Designing a nanobody against citrate lyase acyl carrier protein

A binding site made largely of exposed beta strands poses a mixed chemical problem: hydrophobic side chains lie beside polar and charged ones, and a binder must cover the former while compensating the latter for the water they lose. Here the site belongs to citrate lyase acyl carrier protein from Synergistales, and the binder is a nanobody. All structures and binding effects below are computed predictions, and none is an experimental finding.

Target sequence: MIETIAQAGTLESSDCLVTVSPSPTLELECRGATAGLFAERNRAVVESVLRERGLTGAKVQIQDQGALELTLRARIGTALDRARGGAR

Starting nanobody: QVQLQESGGGLVQPGGSLRLSCAASGFTFSDAEMSWVRQAPGEGREWVSSIDPSGDNAYYADSVKGRFTIARDNVKNTLYLLMDSLKSDDTAVYYCAKIPSLWTGEVAEIYWGQGTQVTVSS

In silico complex, binder last:
């Protein structure tokens, strides 16, 4: 389980704000410009980034302002890394 | 304006007990997941415990499991942390945190209280 609550990203155009908090399972909330349209893509990205880090659970909250998948992936990764006892 | 005010910290001996409180206002308390997070001097913030909006499900960091109990009173808009069997390693500033509720239209921001100091001296 991640060790703290952390955030990455911004609410600027083409970015997203990602908040992660501890949870025994994956809980995903998405809001913003493409949240409904790309719900399956967003979940797949979150699951992929968690898997790469050996994490089986977290609450991941994404407020999307039109982020490209690469940006979304980067913000999720940074938030999780900050939450694993690393301060940036 | 979200406001969180912690209280109940203090100096205790090892093996002692404390109850922390967090008074909440400026949001619908019963819609929010709430957490306790602590920070020891020179260390990063460490998650302690979380409780879902209804209070039905709570979960804990391994370091406090079995010793700490999180609770909430949705009538009084107050979050609690009951700490038993305190150890020197529990010495920290304890923060109440509001987790965003995106499904209610909130921004994905975490709100923190000012913290309350807990000191466990041997």
């Amino acid at each position: 389980m991640i060790e703290t609550i952390a955030q990455a990203g911004t609410l600027e155009s083409s970015d997203c704000l990602v908040t992660v908090s501890p949870s025994p399972t994956l809980e995903l909330e998405c809001r913003g410009a493409t949240a409904g349209l790309f719900a399956e893509r967003n979940r797949a990205v979150v699951e992929s980034v968690l898997r790469e880090r050996g994490l089986t659970g977290a609450k991941v909250q994404i407020q999307d302002q039109g982020a490209l998948e690469l940006t979304l992936r980067a913000r999720i990764g940074t938030a999780l890394d900050r939450a694993r006892g690393g301060a940036r | 304006q979200v406001q969180l005010q912690e209280s109940g910290g203090g100096l205790v001996q090892p093996g002692g007990s404390l109850r922390l409180s967090c008074a909440a206002s400026g949001f619908t308390f019963s819609d929010a997941e709430m957490s306790w997070v602590r920070q020891a001097p020179g260390e990063g913030r460490e998650w302690v415990s979380s409780i879902d909006p209804s209070g039905d499900n709570a979960y804990y960091a391994d370091s406090v499991k079995g010793r700490f109990t999180i609770a909430r009173d949705n009538v009084k808009n107050t979050l609690y942390l009951l700490m038993d069997s305190l150890k020197s390693d529990d010495t920290a500033v304890y923060y109440c945190a509001k987790i965003p509720s995106l499904w209610t239209g909130e921004v994905a921001e975490i709100y923190w209280g000012q913290g309350t100091q807990v000191t466990v001296s041997s």

Numbering is sequential along each chain, with no antibody scheme. Target residues are marked as such, and all others belong to the binder, whose variable loops are called CDRs. Each mutant is made from the running best, initially the starting nanobody, and compared with it.

1. L102, in CDR3, lies against target E29, R31 and Q61, and its backbone hydrogen-bonds to target E29. What does L102Y do?

Prediction: The effect is negative, and leucine stays. Tyrosine contacts target R31, Q61, I62 and Q63 but gives up target E29, while A108 loses its contact with target L17 and its bond to target T19. The larger ring probably shifts the loop at a cost to other positions.

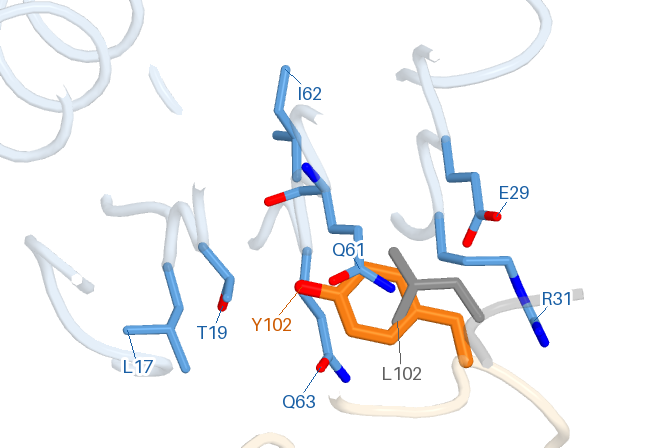
L102Y is shown with target residues including E29, R31 and Q61, with the old side chain gray, the new one orange and the target's residues blue. Here and below, any dashes link polar atoms that lie close in one sampled model; only those that persist from model to model count as bonds in the text.

2. P100, also in CDR3, rests on target T19 and Q61, with a backbone hydrogen bond to the latter. How does P100G fare?

Prediction: It is expected to impair binding and is dropped. The backbone bond survives, but the ring's packing is gone, and I110 and W112 lose contact with target T19 and I5, respectively. Proline likely supplies both a contact surface and stiffness.

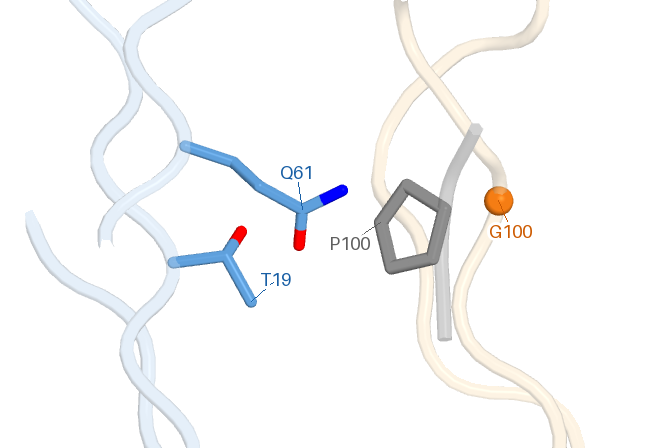
P100G is shown beside target T19 and Q61.

3. E109, in CDR3, only grazes target Q7. What follows from shortening it with E109D?

Prediction: The substitution is tolerated, with essentially no change, and the running best keeps glutamate. Aspartate brushes target Q7 and L17. Neither acid appears to contribute much to the interface.

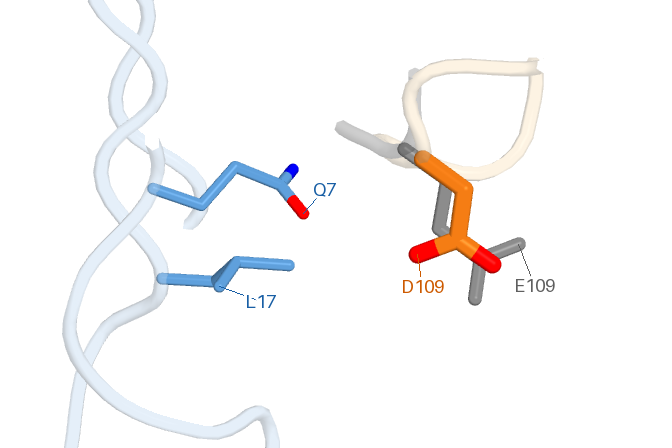
E109D is shown beside target Q7 and L17.

4. I99, near the start of CDR3, sits against target I5 and K59. What is the effect of I99Y?

Prediction: The effect is strongly negative, so isoleucine remains. The mutant has no reliable modelled placement on the target, which leaves its contacts unknown. One plausible reading is that tyrosine is too bulky for the space isoleucine occupies.

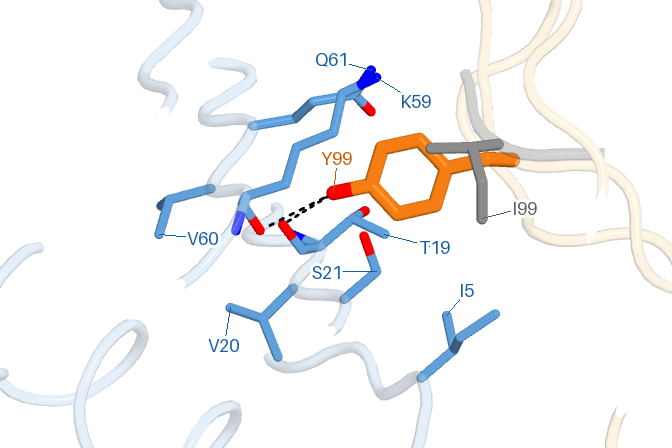
I99Y is shown among target residues including I5, T19, K59 and Q61.

5. E109 still makes only glancing contact with target Q7. What happens with an aromatic ring there, in E109F?

Prediction: The substitution is advantageous, and this mutant becomes the running best. Phenylalanine settles against target L11 and L17. It probably buries a hydrophobic patch that the acidic side chains leave mostly uncovered.

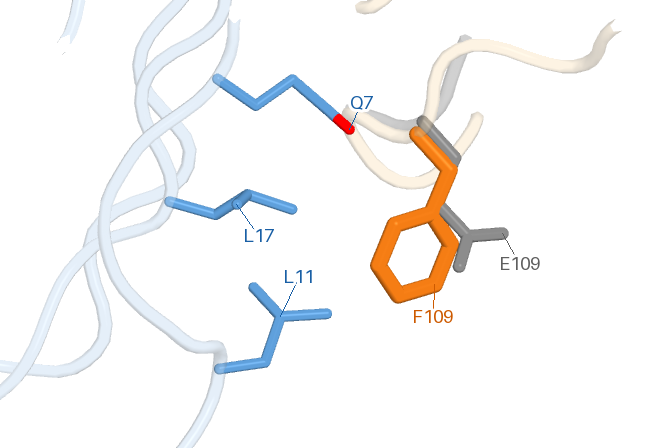
E109F is shown with target Q7, L11 and L17.

6. With F109 in place, L102 contacts target E29, Q61 and I62 and keeps its backbone bond to target E29. How does L102R compare?

Prediction: It is severely damaging and is discarded. Arginine lies against target E29 without forming a salt bridge, and leucine's other contacts disappear, as does the backbone bond from G105 to target R31. A nearby opposite charge apparently cannot repay the lost fit.

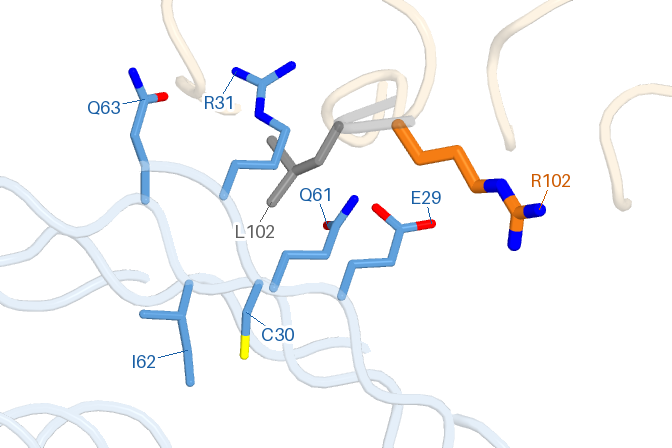
L102R is shown with target residues including E29, R31, Q61 and I62.

7. P100 still meets target T19 and Q61 and bonds to the latter through its backbone. What does P100G do in the design carrying E109F?

Prediction: This time the effect is strongly negative, and proline is kept. Glycine retains only the backbone bond. L102 and W103 pick up contacts, but I99 leaves target K59, V37 leaves target I5, and E106 loses its bond to target R31. This again suggests that proline organizes the surrounding loop.

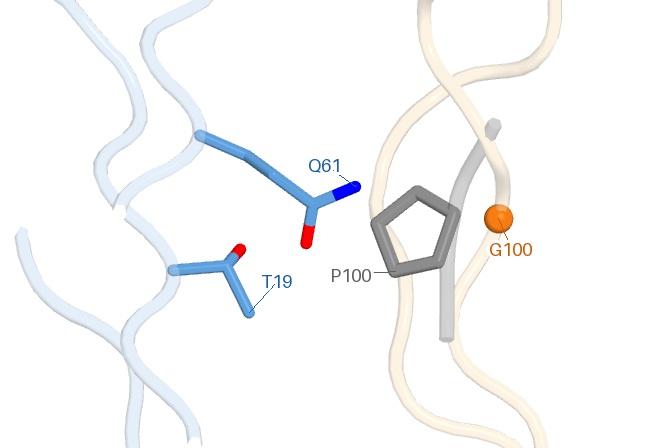
P100G in the E109F background is shown with target T19 and Q61.

8. E106, in CDR3, hydrogen-bonds through its backbone to target R31. What comes of E106D, which preserves the charge?

Prediction: Binding is expected to suffer, and the substitution is left behind. Aspartate lacks that bond and merely skims target Q63, while A108 loses its hold on target L17 and T19. Since the charge is unchanged, the cause may be a different loop shape favored by the shorter side chain.

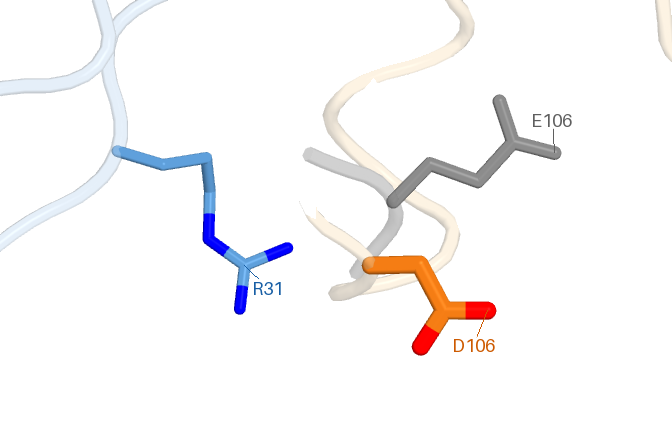
E106D is shown beside target R31.

9. V107, in CDR3, makes faint contact with target L11, R31 and Q63. Does V107H change the picture?

Prediction: The effect is about neutral, and valine stays. Histidine finds no consistent partner. Contacts shift elsewhere, with the backbone bond of L102 moving from target E29 to target R31, and the gains and losses seem to cancel.

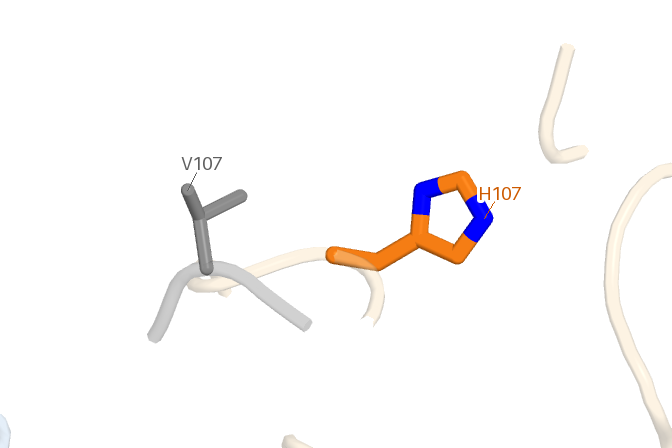
V107H is shown with the old binder laid onto the new pose and no target residue near enough to draw.

10. I110, late in CDR3, lies across target I5, Q7 and T19. What is expected of I110E?

Prediction: It greatly impairs modelled binding and is rejected. No trustworthy arrangement of the complex emerges. The likely difficulty is that a carboxylate replaces nonpolar packing, with no positive charge among those target neighbors to offset its burial.

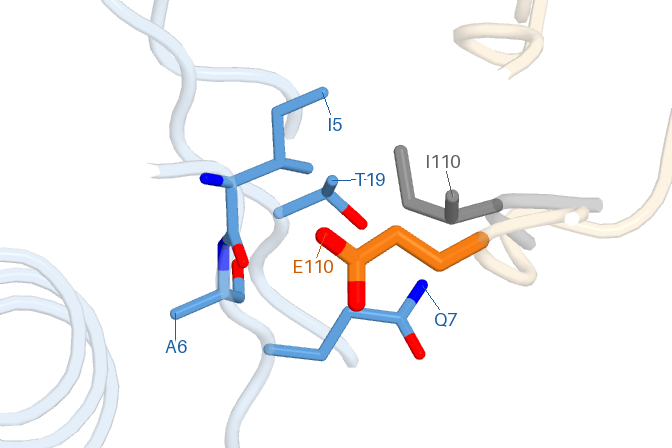
I110E is shown with target I5, A6, Q7 and T19.

11. W103, in CDR3, just reaches target E29. How does the smaller ring of W103H perform?

Prediction: The effect is negative, so tryptophan is retained. Histidine makes the same marginal contact with target E29, and the contacts do not explain the difference.

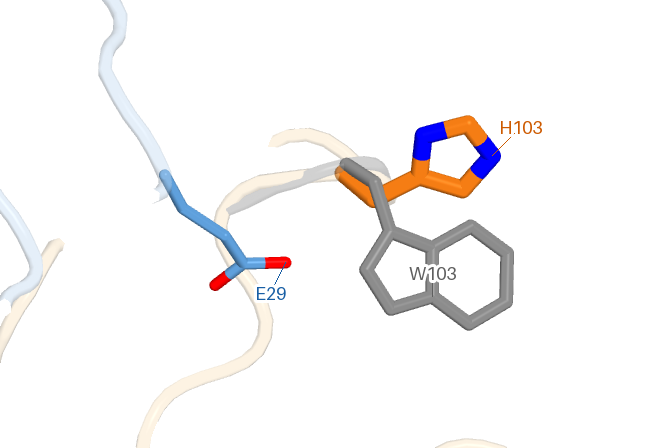
W103H is shown beside target E29.

12. L102 still rests on target E29, Q61 and I62, with its backbone bonded to target E29. What if L102G removes the side chain?

Prediction: The substitution is damaging and is not carried forward. Glycine only brushes target Q63. W103 moves against target R31 and Q63, but framework contacts with target T4 and I5 are lost. Together with tyrosine and arginine, this suggests that the position suits a medium-sized nonpolar side chain.

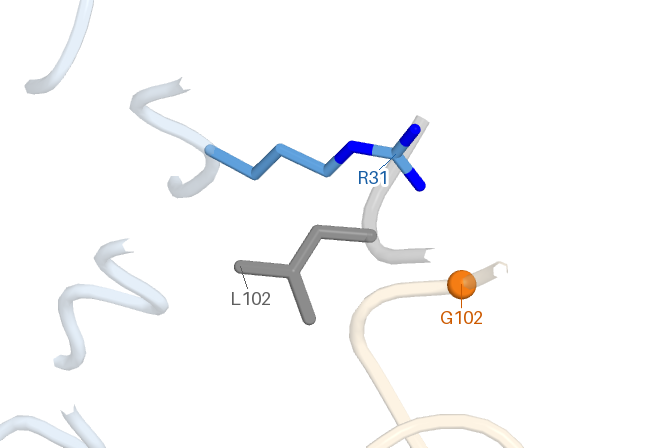
L102G is shown near target R31, with the old binder laid onto the new pose.

13. F109 covers target L11 and L17. What is the result of F109R?

Prediction: It is expected to impair binding, and phenylalanine stays. Arginine leaves both leucines and only grazes target Q7 and T19. Its long, charged side chain seems a poor replacement for a ring on this hydrophobic patch.

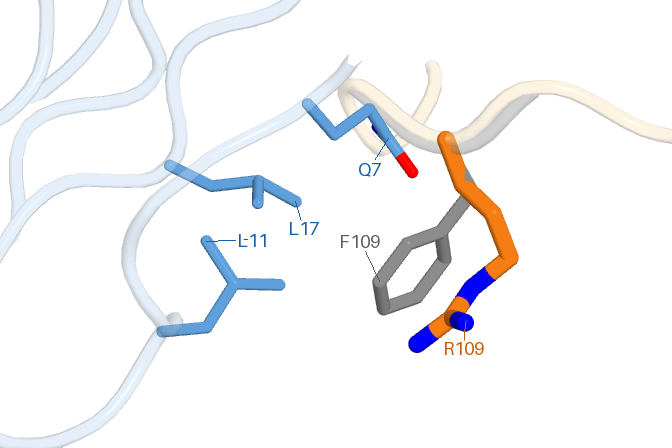
F109R is shown with target Q7, L11 and L17.

14. F109I exchanges the same ring, lying on target L11 and L17, for a branched hydrocarbon. How does this mutant compare?

Prediction: The effect is negative, leaving the running best unchanged. Isoleucine makes only light contact with target Q7. Hydrophobic character alone appears insufficient, and the ring's reach or flat shape probably matters.

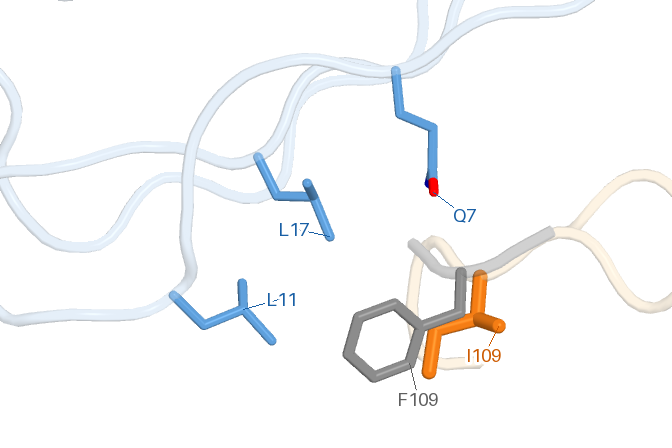
F109I is shown with target Q7, L11 and L17.

15. A108, in CDR3, touches target L17, and its backbone hydrogen-bonds to target Q7, T19 and Q63. What does enlarging it with A108L do?

Prediction: The substitution is damaging, and alanine is kept. Leucine barely reaches target Q7 and L17, and the position's backbone bonds vanish. I99, P100 and L102 also lose contacts. A small side chain probably lets the main chain approach closely enough to bond.

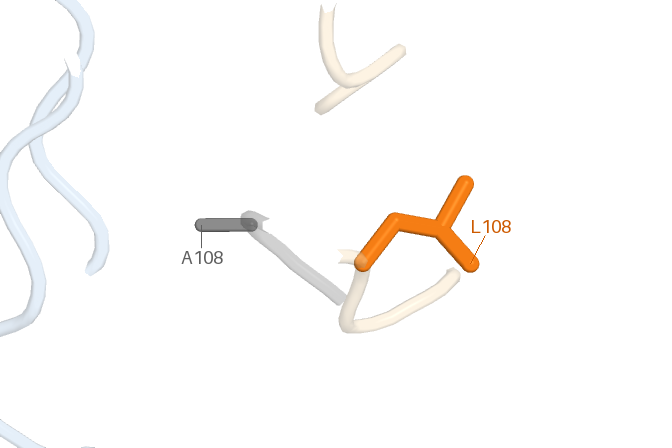
A108L is shown with the old binder laid onto the new pose and no target residue near enough to draw.

16. S35, in CDR1, has only a fleeting contact with target I5. What does enlarging it with S35F do?

Prediction: It is expected to improve binding, and S35F+E109F becomes the running best. The ring presses against target I5 and S21. I99 gains target T19, and L102 gains target Q63 and a backbone bond to target R31, although V37 loses target I5 and R45 its bond to target T4. Filling spare room is the likely benefit, perhaps helped by E33 no longer lying near the like charge of target E27.

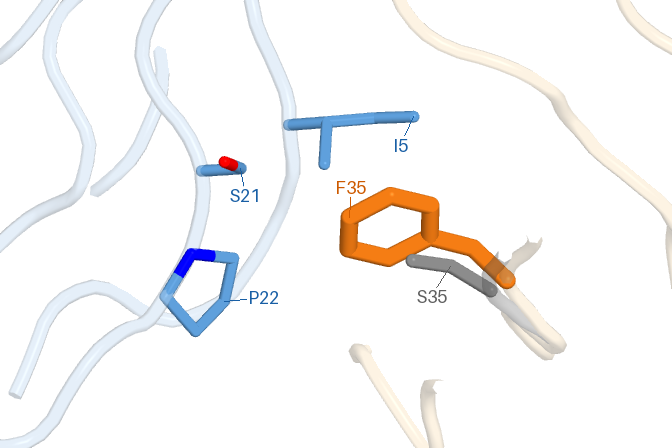
S35F is shown with target I5, S21 and P22.

17. In this running best, E106 has no persistent contact with the target. What is the effect of E106Y?

Prediction: The effect is positive, and the substitution joins the running best. Tyrosine lies against target R31 and Q63 and hydrogen-bonds to the latter. A flat ring with a hydroxyl plausibly suits these long polar side chains, outweighing the loss of I99's contact with target T19 and I110's backbone bond to target Q7.

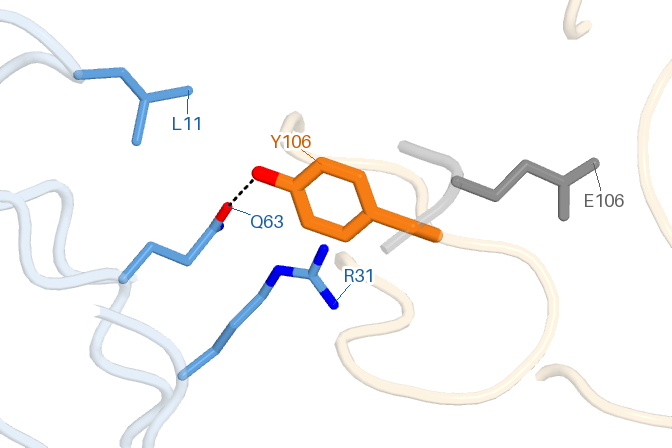
E106Y is shown with target L11, R31 and Q63.

The best design overall is S35F+E106Y+E109F. It is predicted to bind far better than the starting nanobody, and its interface is modelled with confidence.

Final nanobody: QVQLQESGGGLVQPGGSLRLSCAASGFTFSDAEMFWVRQAPGEGREWVSSIDPSGDNAYYADSVKGRFTIARDNVKNTLYLLMDSLKSDDTAVYYCAKIPSLWTGYVAFIYWGQGTQVTVSS

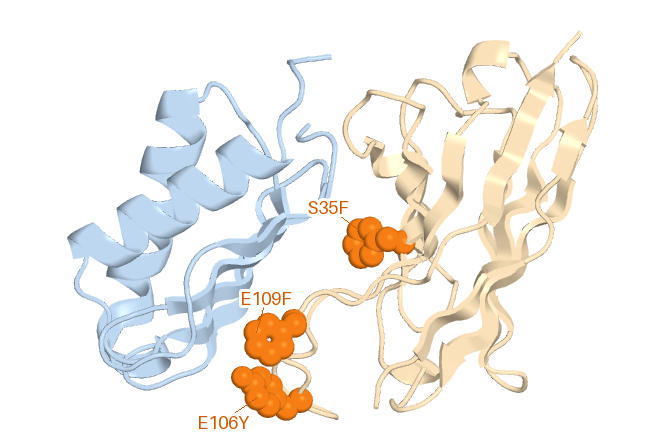
The whole final complex is shown with the target pale blue, the binder pale orange and the side chains that differ from the start as orange spheres.

The predictions favor a binder that covers the region around target I5 and T19 with closely fitting nonpolar side chains. F35, I99, I110 and framework W112 gather on target I5, while P100 and I110 cover target T19. Framework W47 meets target M1, E3 and P22, and E33 forms a salt bridge with target K59, though no mutant tests E33, W47 or W112.

They also favor aromatic rings at certain positions that start with little side-chain contact: phenylalanine at 35, tyrosine at 106 against target R31 and Q63, and phenylalanine at 109, which in the final complex rests on target L17. Elsewhere in CDR3 they prefer a rigid proline at 100, a medium-sized leucine at 102 and a small alanine at 108, all of which offer backbone hydrogen bonds to the target. Tryptophan is preferred to histidine at 103 for unclear reasons, and 107 accepts valine or histidine.

The predictions argue against extra bulk at 99, 102 or 108, glycine at 100 or 102, arginine at 102, aspartate at 106, glutamate at 110, and trading the ring at 109 for a charged or smaller aliphatic side chain. Added size appears to help where there is uncovered target surface within reach, and to hurt where the loop already fits closely.